Sequence changes in a minibinder against an ABM domain-containing protein

The target is an ABM domain-containing protein from Pseudomonadota, possibly a single domain of it.

Target sequence: MFLLLAELNAAPSATREVENILKGLVEVARSESGNLAYAVHRQQESATAFVLYELYRDRAACNEHLASTPVQQALKRFEHLLAAPPRIVFCDTVAAAGVG

Starting minibinder sequence: EEEEEEEEEEEDIEIAYILFDLIYNILKRAEKARNLSKEEAEEILEIVEEFFREILRIIRRAKRRGNRRRVSWFRFYYELAADFFEDFKREYLQ

Predicted structure:
């Protein structure tokens, strides 16, 4: 499996709009057969920070998601709403439980 | 002079988004084709590399203008597209 882990920091006035966009991306992921999990989290210690846990069958499925129109449009909107570009870490899964 | 710089920056931004979109569409279609010859893959490599070079020129101009936010976002998009391109190269050119 292939993990995309992302950290997004909204501008203070934009947190709700960022959250709404991310909820929309969860719905996009529901229709993607290569997505195994898509979870959006608020950081406990930051009012403006989100952590995205995106698990894919393989790198190709992740690439397909990132290249999709909804995601590309969301990134352009994020330019006006985030304090800085997302920080992304790509990982190969070593072991997992509860995913499938 | 100030008007010319603003017009150049607006054109640079528009061109960069077009180039990123082209890179993603080319690589996405190439990945789905699955039967590219080595020669076809090398042609795609040349085209996509030229797009990356043009994007780098645009980023350098934005840096010279002092537009740090534009630089950070275009570098972010560049790195994402480059990661996808490296995956393509591993599959077809190695």
């Amino acid at each position: 499996m292939f993990l995309l882990l992302a950290e997004l920091n909204a501008a203070p006035s934009a947190t709700r709009e960022v959250e709404n966009i991310l909820k929309g991306l969860v719905e996009v992921a529901r229709s993607e057969s290569g997505n195994l999990a898509y979870a959006v989290h608020r950081q406990q210690e930051s009012a403006t920070a989100f952590v995205l846990y995106e698990l894919y069958r393989d790198r190709a499925a992740c690439n397909e998601h990132l290249a999709s129109t909804p995601v590309q449009q969301a990134l352009k909107r994020f330019e006006h709403l985030l304090a800085a570009p997302p920080r992304i870490v790509f990982c190969d899964t070593v072991a997992a439980a509860g995913v499938g | 002079e100030e008007e010319e710089e603003e017009e150049e920056e607006e054109e640079d931004i528009e061109i960069a988004y077009i180039l990123f979109d082209l890179i993603y569409n080319i690589l996405k279609r190439a990945e789905k084709a699955r039967n590219l010859s080595k020669e076809e893959a090398e042609e795609i490599l040349e085209i996509v590399e030229e797009f990356f070079r043009e994007i780098l020129r645009i980023i350098r101009r934005a840096k010279r203008r002092g537009n740090r936010r534009r630089v950070s976002w275009f570098r972010f998009y560049y790195e994402l597209a480059a990661d996808f391109f490296e995956d393509f190269k591993r599959e077809y050119l190695q």

All structures and effects on binding reported here come from computation, not experiment.

The binder variant K28R+F76Y+D87A scores below the starting design, which remains the current lead. R28, in the first helix, gains a salt bridge with target E64. In the third helix, Y76 loses packing against target L75, and A87 cannot keep the hydrogen bond to target N63. These losses may outweigh the gain.

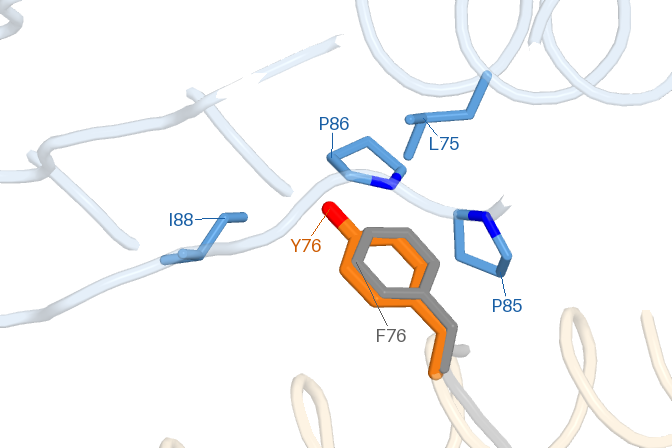
F76Y beside target L75, P85, P86 and I88, with the old side chain gray, the new one orange and target residues blue. Dashes in these pictures mark polar contacts in a single prediction; the text goes by what most predictions agree on, which may be fewer bonds.

W73Y is predicted to be advantageous and becomes the current lead. The tryptophan lies across target F78, E79, L82, A84, P85 and P86. Tyrosine gives up L82 and A84 but hydrogen-bonds to the backbone of target L75, suggesting that a smaller ring with a polar tip suits this site. The pose shifts, and binder E14 gains a salt bridge with target K76.

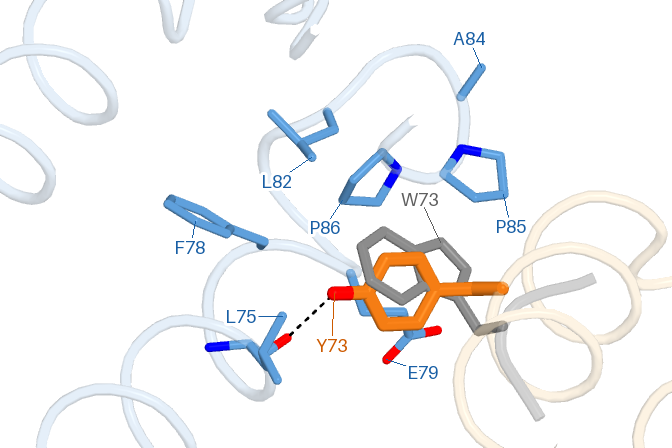
W73Y among target L75, F78, E79, L82, A84, P85 and P86.

With Y24M+K28V+F84M, predicted affinity falls sharply. M24 packs against target L66 and A67 but lacks the tyrosine's hydrogen bond to target E64. V28 gains contact with target N63 and E64, while M84 keeps N63 and loses A67. The contacts do not single out a cause.

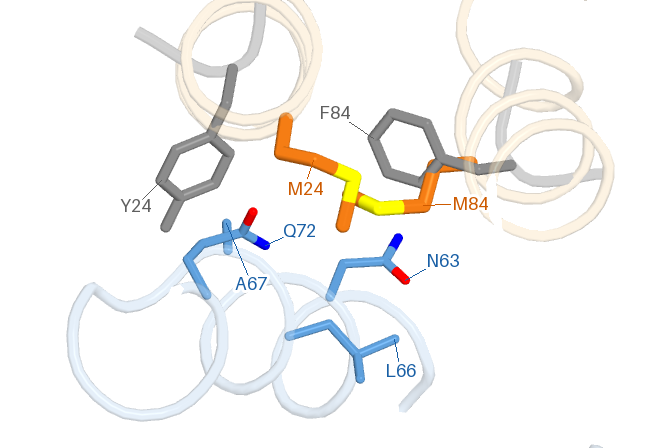
Y24M and F84M near target N63, L66, A67 and Q72, with the old binder overlaid on the new pose.

E14S+R69I is predicted to be severely damaging, and no reliable binding arrangement emerges. In the current lead, binder E14 pairs with target K76, and binder R69 hydrogen-bonds to the backbone of target E79 and L82. Serine cannot form that salt bridge, nor can an isoleucine side chain donate hydrogen bonds.

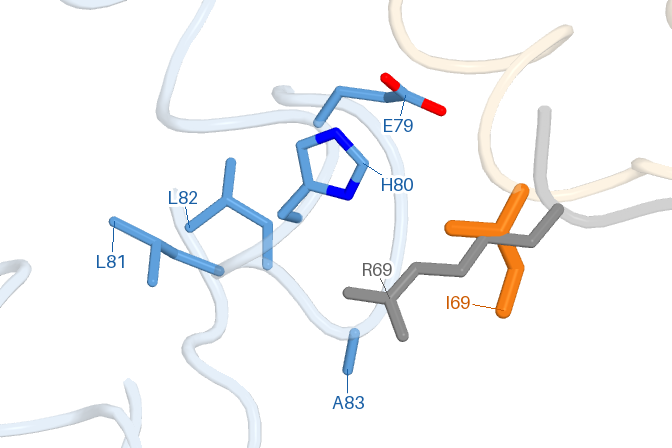
R69I near target E79 through A83, with the variant overlaid on the earlier pose.

Y17H+D87Y scores far below the current lead. H17 hydrogen-bonds to target Q72 but loses the tyrosine's packing and backbone bond at target K76. Y87 still rests against target R59, without the aspartate's salt bridge to it or hydrogen bond to target N63. Either set of losses could contribute.

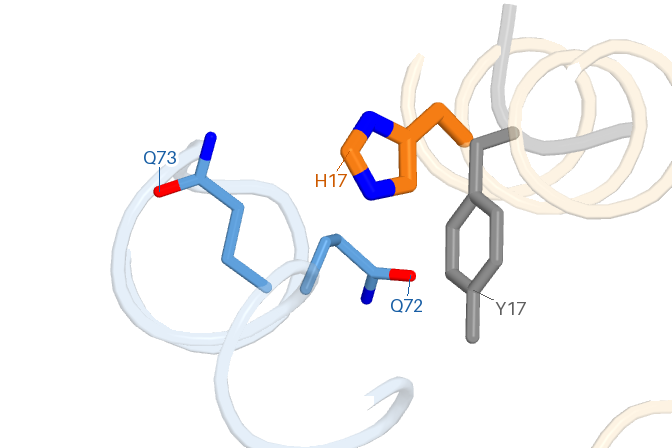
Y17H near target Q72 and Q73, with the old binder overlaid on the new pose.

The predicted effect of R69E is negative. The arginine's hydrogen bonds to the backbone of target E79 and L82 disappear, and glutamate finds no lasting partner. This edge of the site probably needs a donor for its carbonyl oxygens, a role a carboxylate cannot fill.

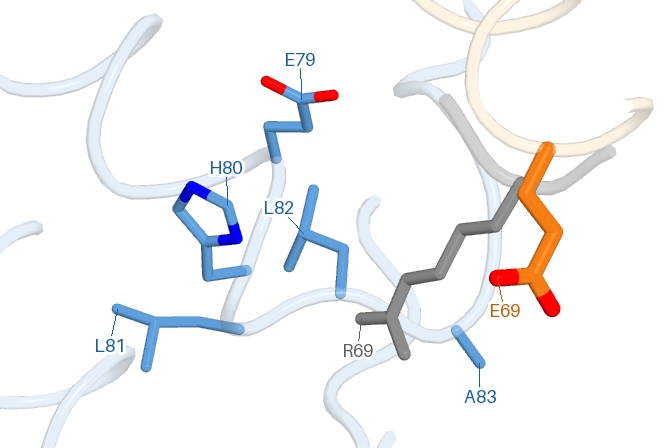
R69E near target E79, H80, L81, L82 and A83.

E31Y+S72R is predicted to be tolerated, and the current lead stands. Y31 removes a negative charge near target E64 and packs against target A60, while R72 touches target P85 as the serine did. Relieving that apparent repulsion brings no net gain in this combination.

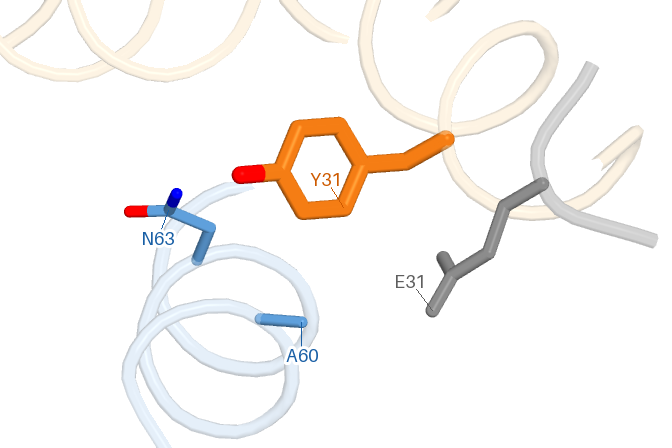
E31Y near target A60 and N63, with the old binder overlaid on the new pose.

For R69F+F84T+D87W, predicted affinity is much lower. F69 trades backbone hydrogen bonds for packing on target E79 and A84, and the smaller T84 loses target A67. W87 lies against target R59 and A60 without the aspartate's polar bonds. Aromatic bulk seems a poor substitute for these directed interactions.

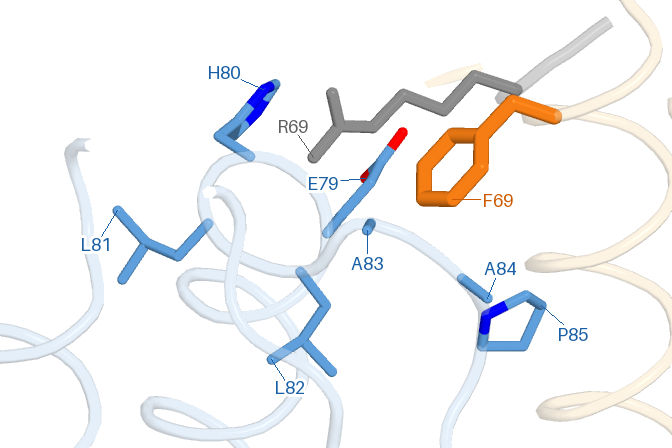
R69F beside the target stretch from E79 to P85.

E14R+E31D leaves predicted affinity about level, and neither change is kept. R14 loses the salt bridge with target K76, and D31 has no persistent target contact. The salt bridge therefore appears dispensable, which points toward R69I as the likelier problem in E14S+R69I.

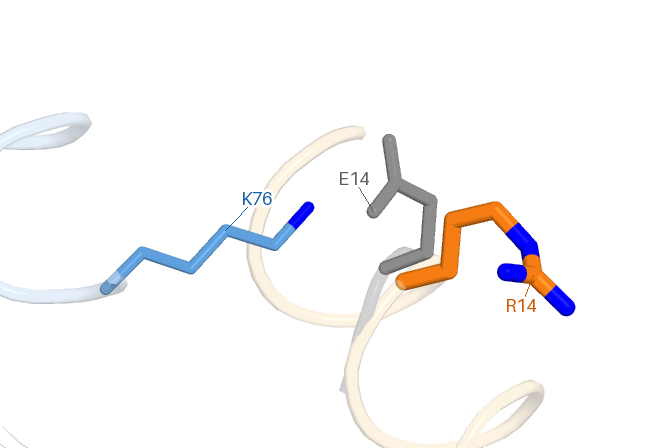
E14R near target K76.

F20E+F84M has a strongly negative predicted effect and yields no dependable model of the complex. In the current lead, binder F20 packs against target A67 and Q72, and binder F84 against target N63 and A67. Placing a charge beside the nonpolar A67 may be costly, though neither change is isolated.

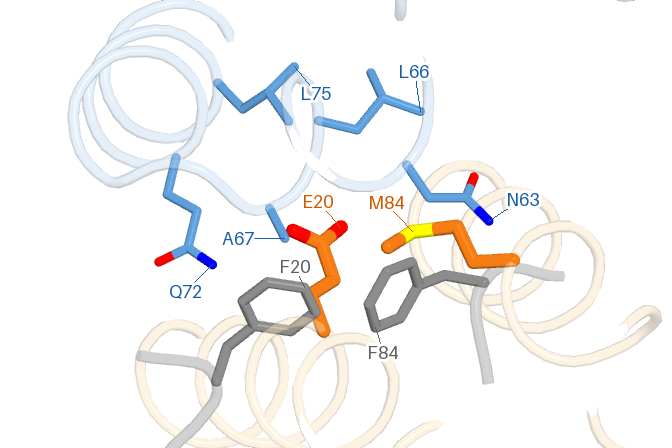
F20E and F84M near target N63, L66, A67, Q72 and L75.

E10S+Y73W scores below the current lead. Binder E10 only grazes target H80, and serine makes no stable contact. The restored tryptophan regains target L82 and A84 but loses the tyrosine's bond to the target L75 backbone. This agrees with the W73Y result and suggests that the bond matters more than broader packing.

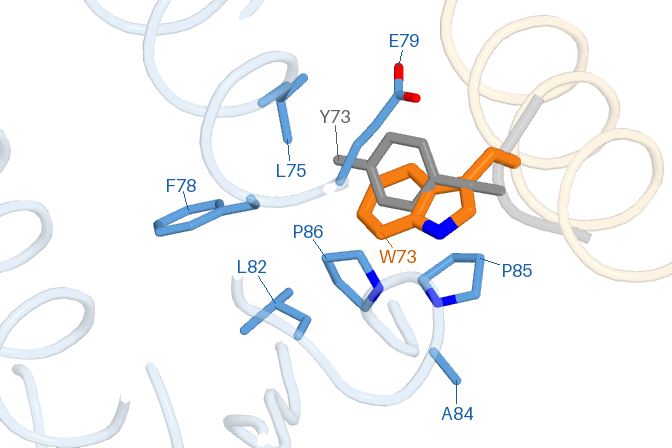
Y73W among target L75, F78, E79, L82, A84, P85 and P86.

With Y24R+R70N+D83T, predicted affinity drops steeply. The pose shifts, and R24 hydrogen-bonds to target Q72 instead of E64. N70 loses the salt bridge with target E79, while T83 exchanges one with target R59 for packing on target F90. Weaker charge pairing is a plausible but unisolated cause.

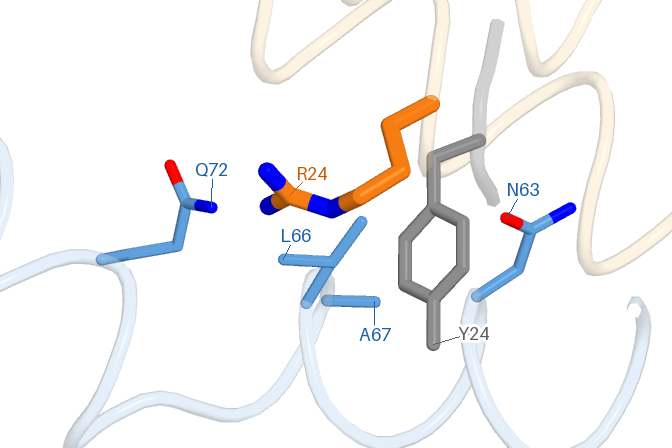
Y24R near target N63, L66, A67 and Q72, with the old binder overlaid on the new pose.

E14A+F74Y+L80F is predicted to be highly damaging, with the binder's placement left uncertain. In the current lead, binder F74 contacts target E79, and binder L80 packs against F90 on a target strand. Since the E14 salt bridge looks dispensable, crowding by the larger F80 or the added hydroxyl of Y74 may be responsible.

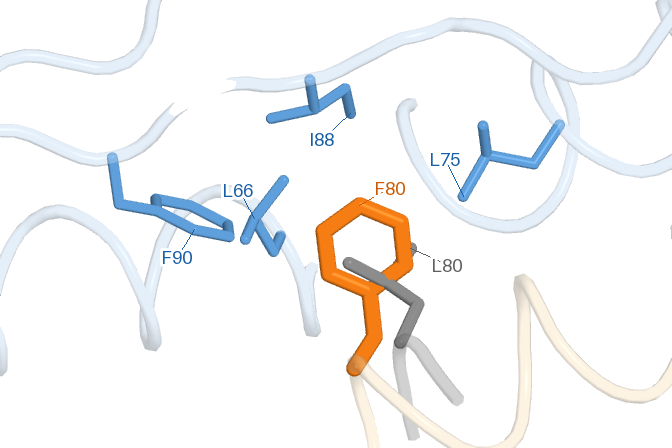
L80F near target L66, L75, I88 and F90.

Y24M+D83S+F84M scores above the current lead and replaces it. M24 packs against target A67 and Q72, M84 adds target L66 to N63 and A67, and S83 gives up the salt bridge with target R59. Flexible methionines may fit this helical surface well. However, both also occur in the much poorer Y24M+K28V+F84M, so any benefit depends on the accompanying changes.

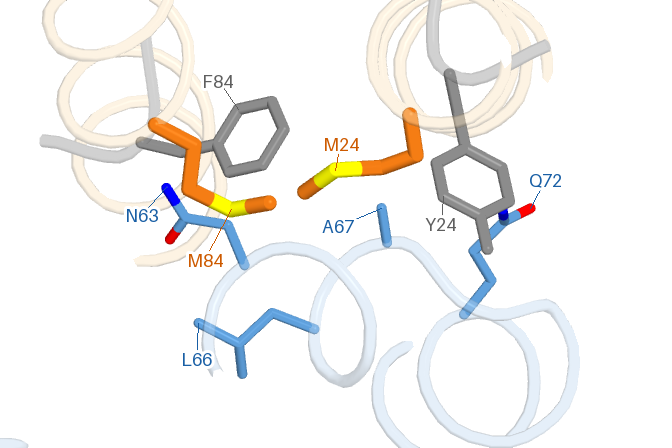
Y24M and F84M against target N63, L66, A67 and Q72, with the old binder overlaid on the new pose.

D21S+E46R+E50R is predicted to be neutral and is not carried forward. S21 hydrogen-bonds to target Q72, which the aspartate merely packed against. Binder positions 46 and 50, in the second helix, have no sustained target contact before or after, which probably explains why charge reversal is tolerated there.

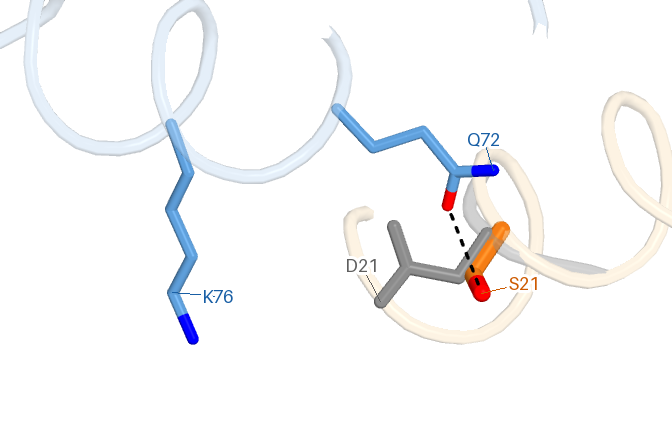
D21S near target Q72 and K76.

For Y17L+D87R, the predicted effect is strongly negative. L17 keeps contact with target K76 but cannot hydrogen-bond to target E79. R87 loses the bond to target N63 and puts a positive charge beside target R59, its former salt-bridge partner. The pose shifts, and a new salt bridge from R87 to target D92 apparently fails to compensate.

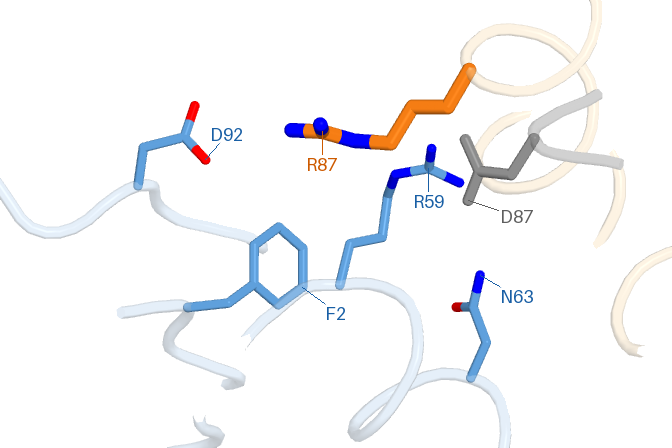
D87R near target F2, R59, N63 and D92.

With Y17H alone, predicted affinity is lower. Histidine retains both the packing against target K76 and the hydrogen bond to target E79, so its own contacts do not explain the decline. Elsewhere, binder M24 and N25 lose target Q72, hinting that the shorter side chain alters how the first helix sits.

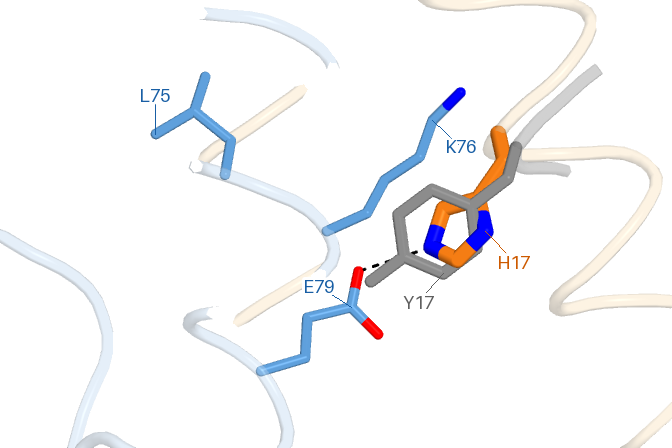
Y17H near target L75, K76 and E79.

With N25K+K28V, predicted affinity rises, and the variant becomes the current lead. K25 hydrogen-bonds to the backbone of target A67, replacing the asparagine's bond to target Q72. V28 swaps a hydrogen bond with target T69 for packing on target N63, E64 and A67, and binder K32 gains a salt bridge with E64. A compact nonpolar side chain may seat the helix better here, although K28V also appears in an earlier, poorly scoring combination.

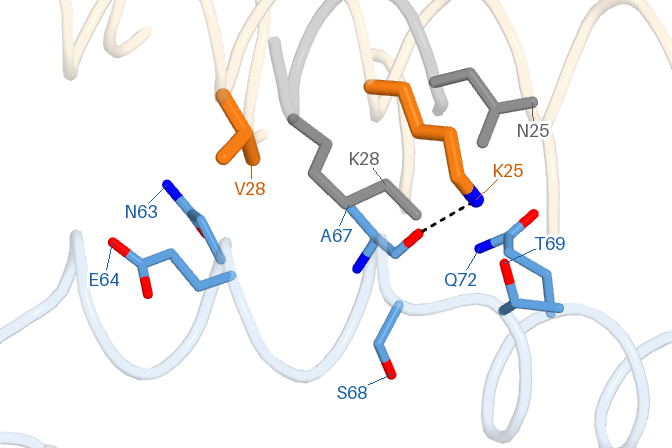
N25K and K28V near target N63, E64, A67, S68, T69 and Q72.

E8Q+F20V+Y77L is predicted to be tolerated and does not displace the current lead. Binder position 8 has no regular target contact, and position 20 only brushes target Q72 with either side chain. L77 loses the tyrosine's contacts with Q72 but still packs against target L75, which may be the main job of this position.

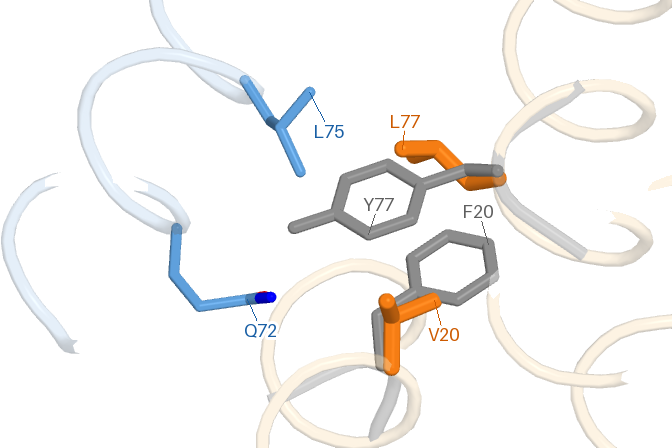
F20V and Y77L near target Q72 and L75.

The best design overall carries Y24M+N25K+K28V+W73Y+D83S+F84M. It scores far above the starting design, and its interface is modelled with confidence.

Final minibinder sequence: EEEEEEEEEEEDIEIAYILFDLIMKILVRAEKARNLSKEEAEEILEIVEEFFREILRIIRRAKRRGNRRRVSYFRFYYELAASMFEDFKREYLQ

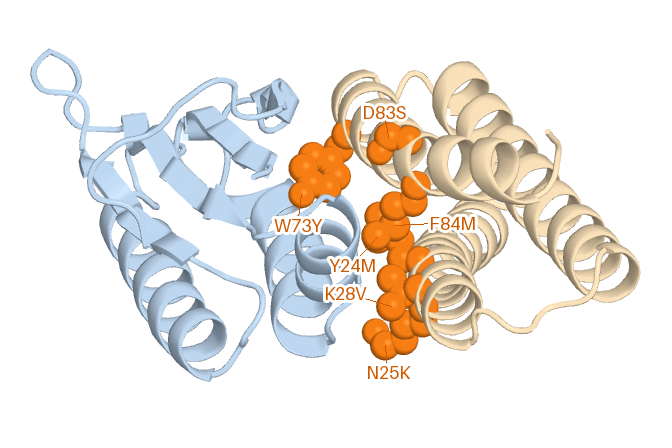
The final complex, with the target pale blue, the binder pale orange and side chains that differ from the start as orange spheres.

The predictions favor a binder that surrounds nonpolar packing with well-placed polar bonds. Single changes give the clearest evidence: arginine over glutamate at binder position 69, bonding to the backbone of target E79 and L82; tyrosine over tryptophan at 73, bonding to the backbone of target L75; and tyrosine over histidine at 17, against target K76 and E79.

The remaining preferences rest on combined changes. Binder F76 and L80 provide nonpolar cover for target L75, P85, P86, I88 and F90, and position 77 accepts tyrosine or leucine. Binder M24, V28 and M84 together pack against the target helix at N63, E64 and A67, with binder K25 bonding to its backbone. Binder R70 complements target E79, and binder D87 engages target R59 and N63. The predictions argue against removing the hydrogen-bond donor at binder position 69 and, less directly, against replacing the aspartate at 87, enlarging 80 or placing an acid at 20.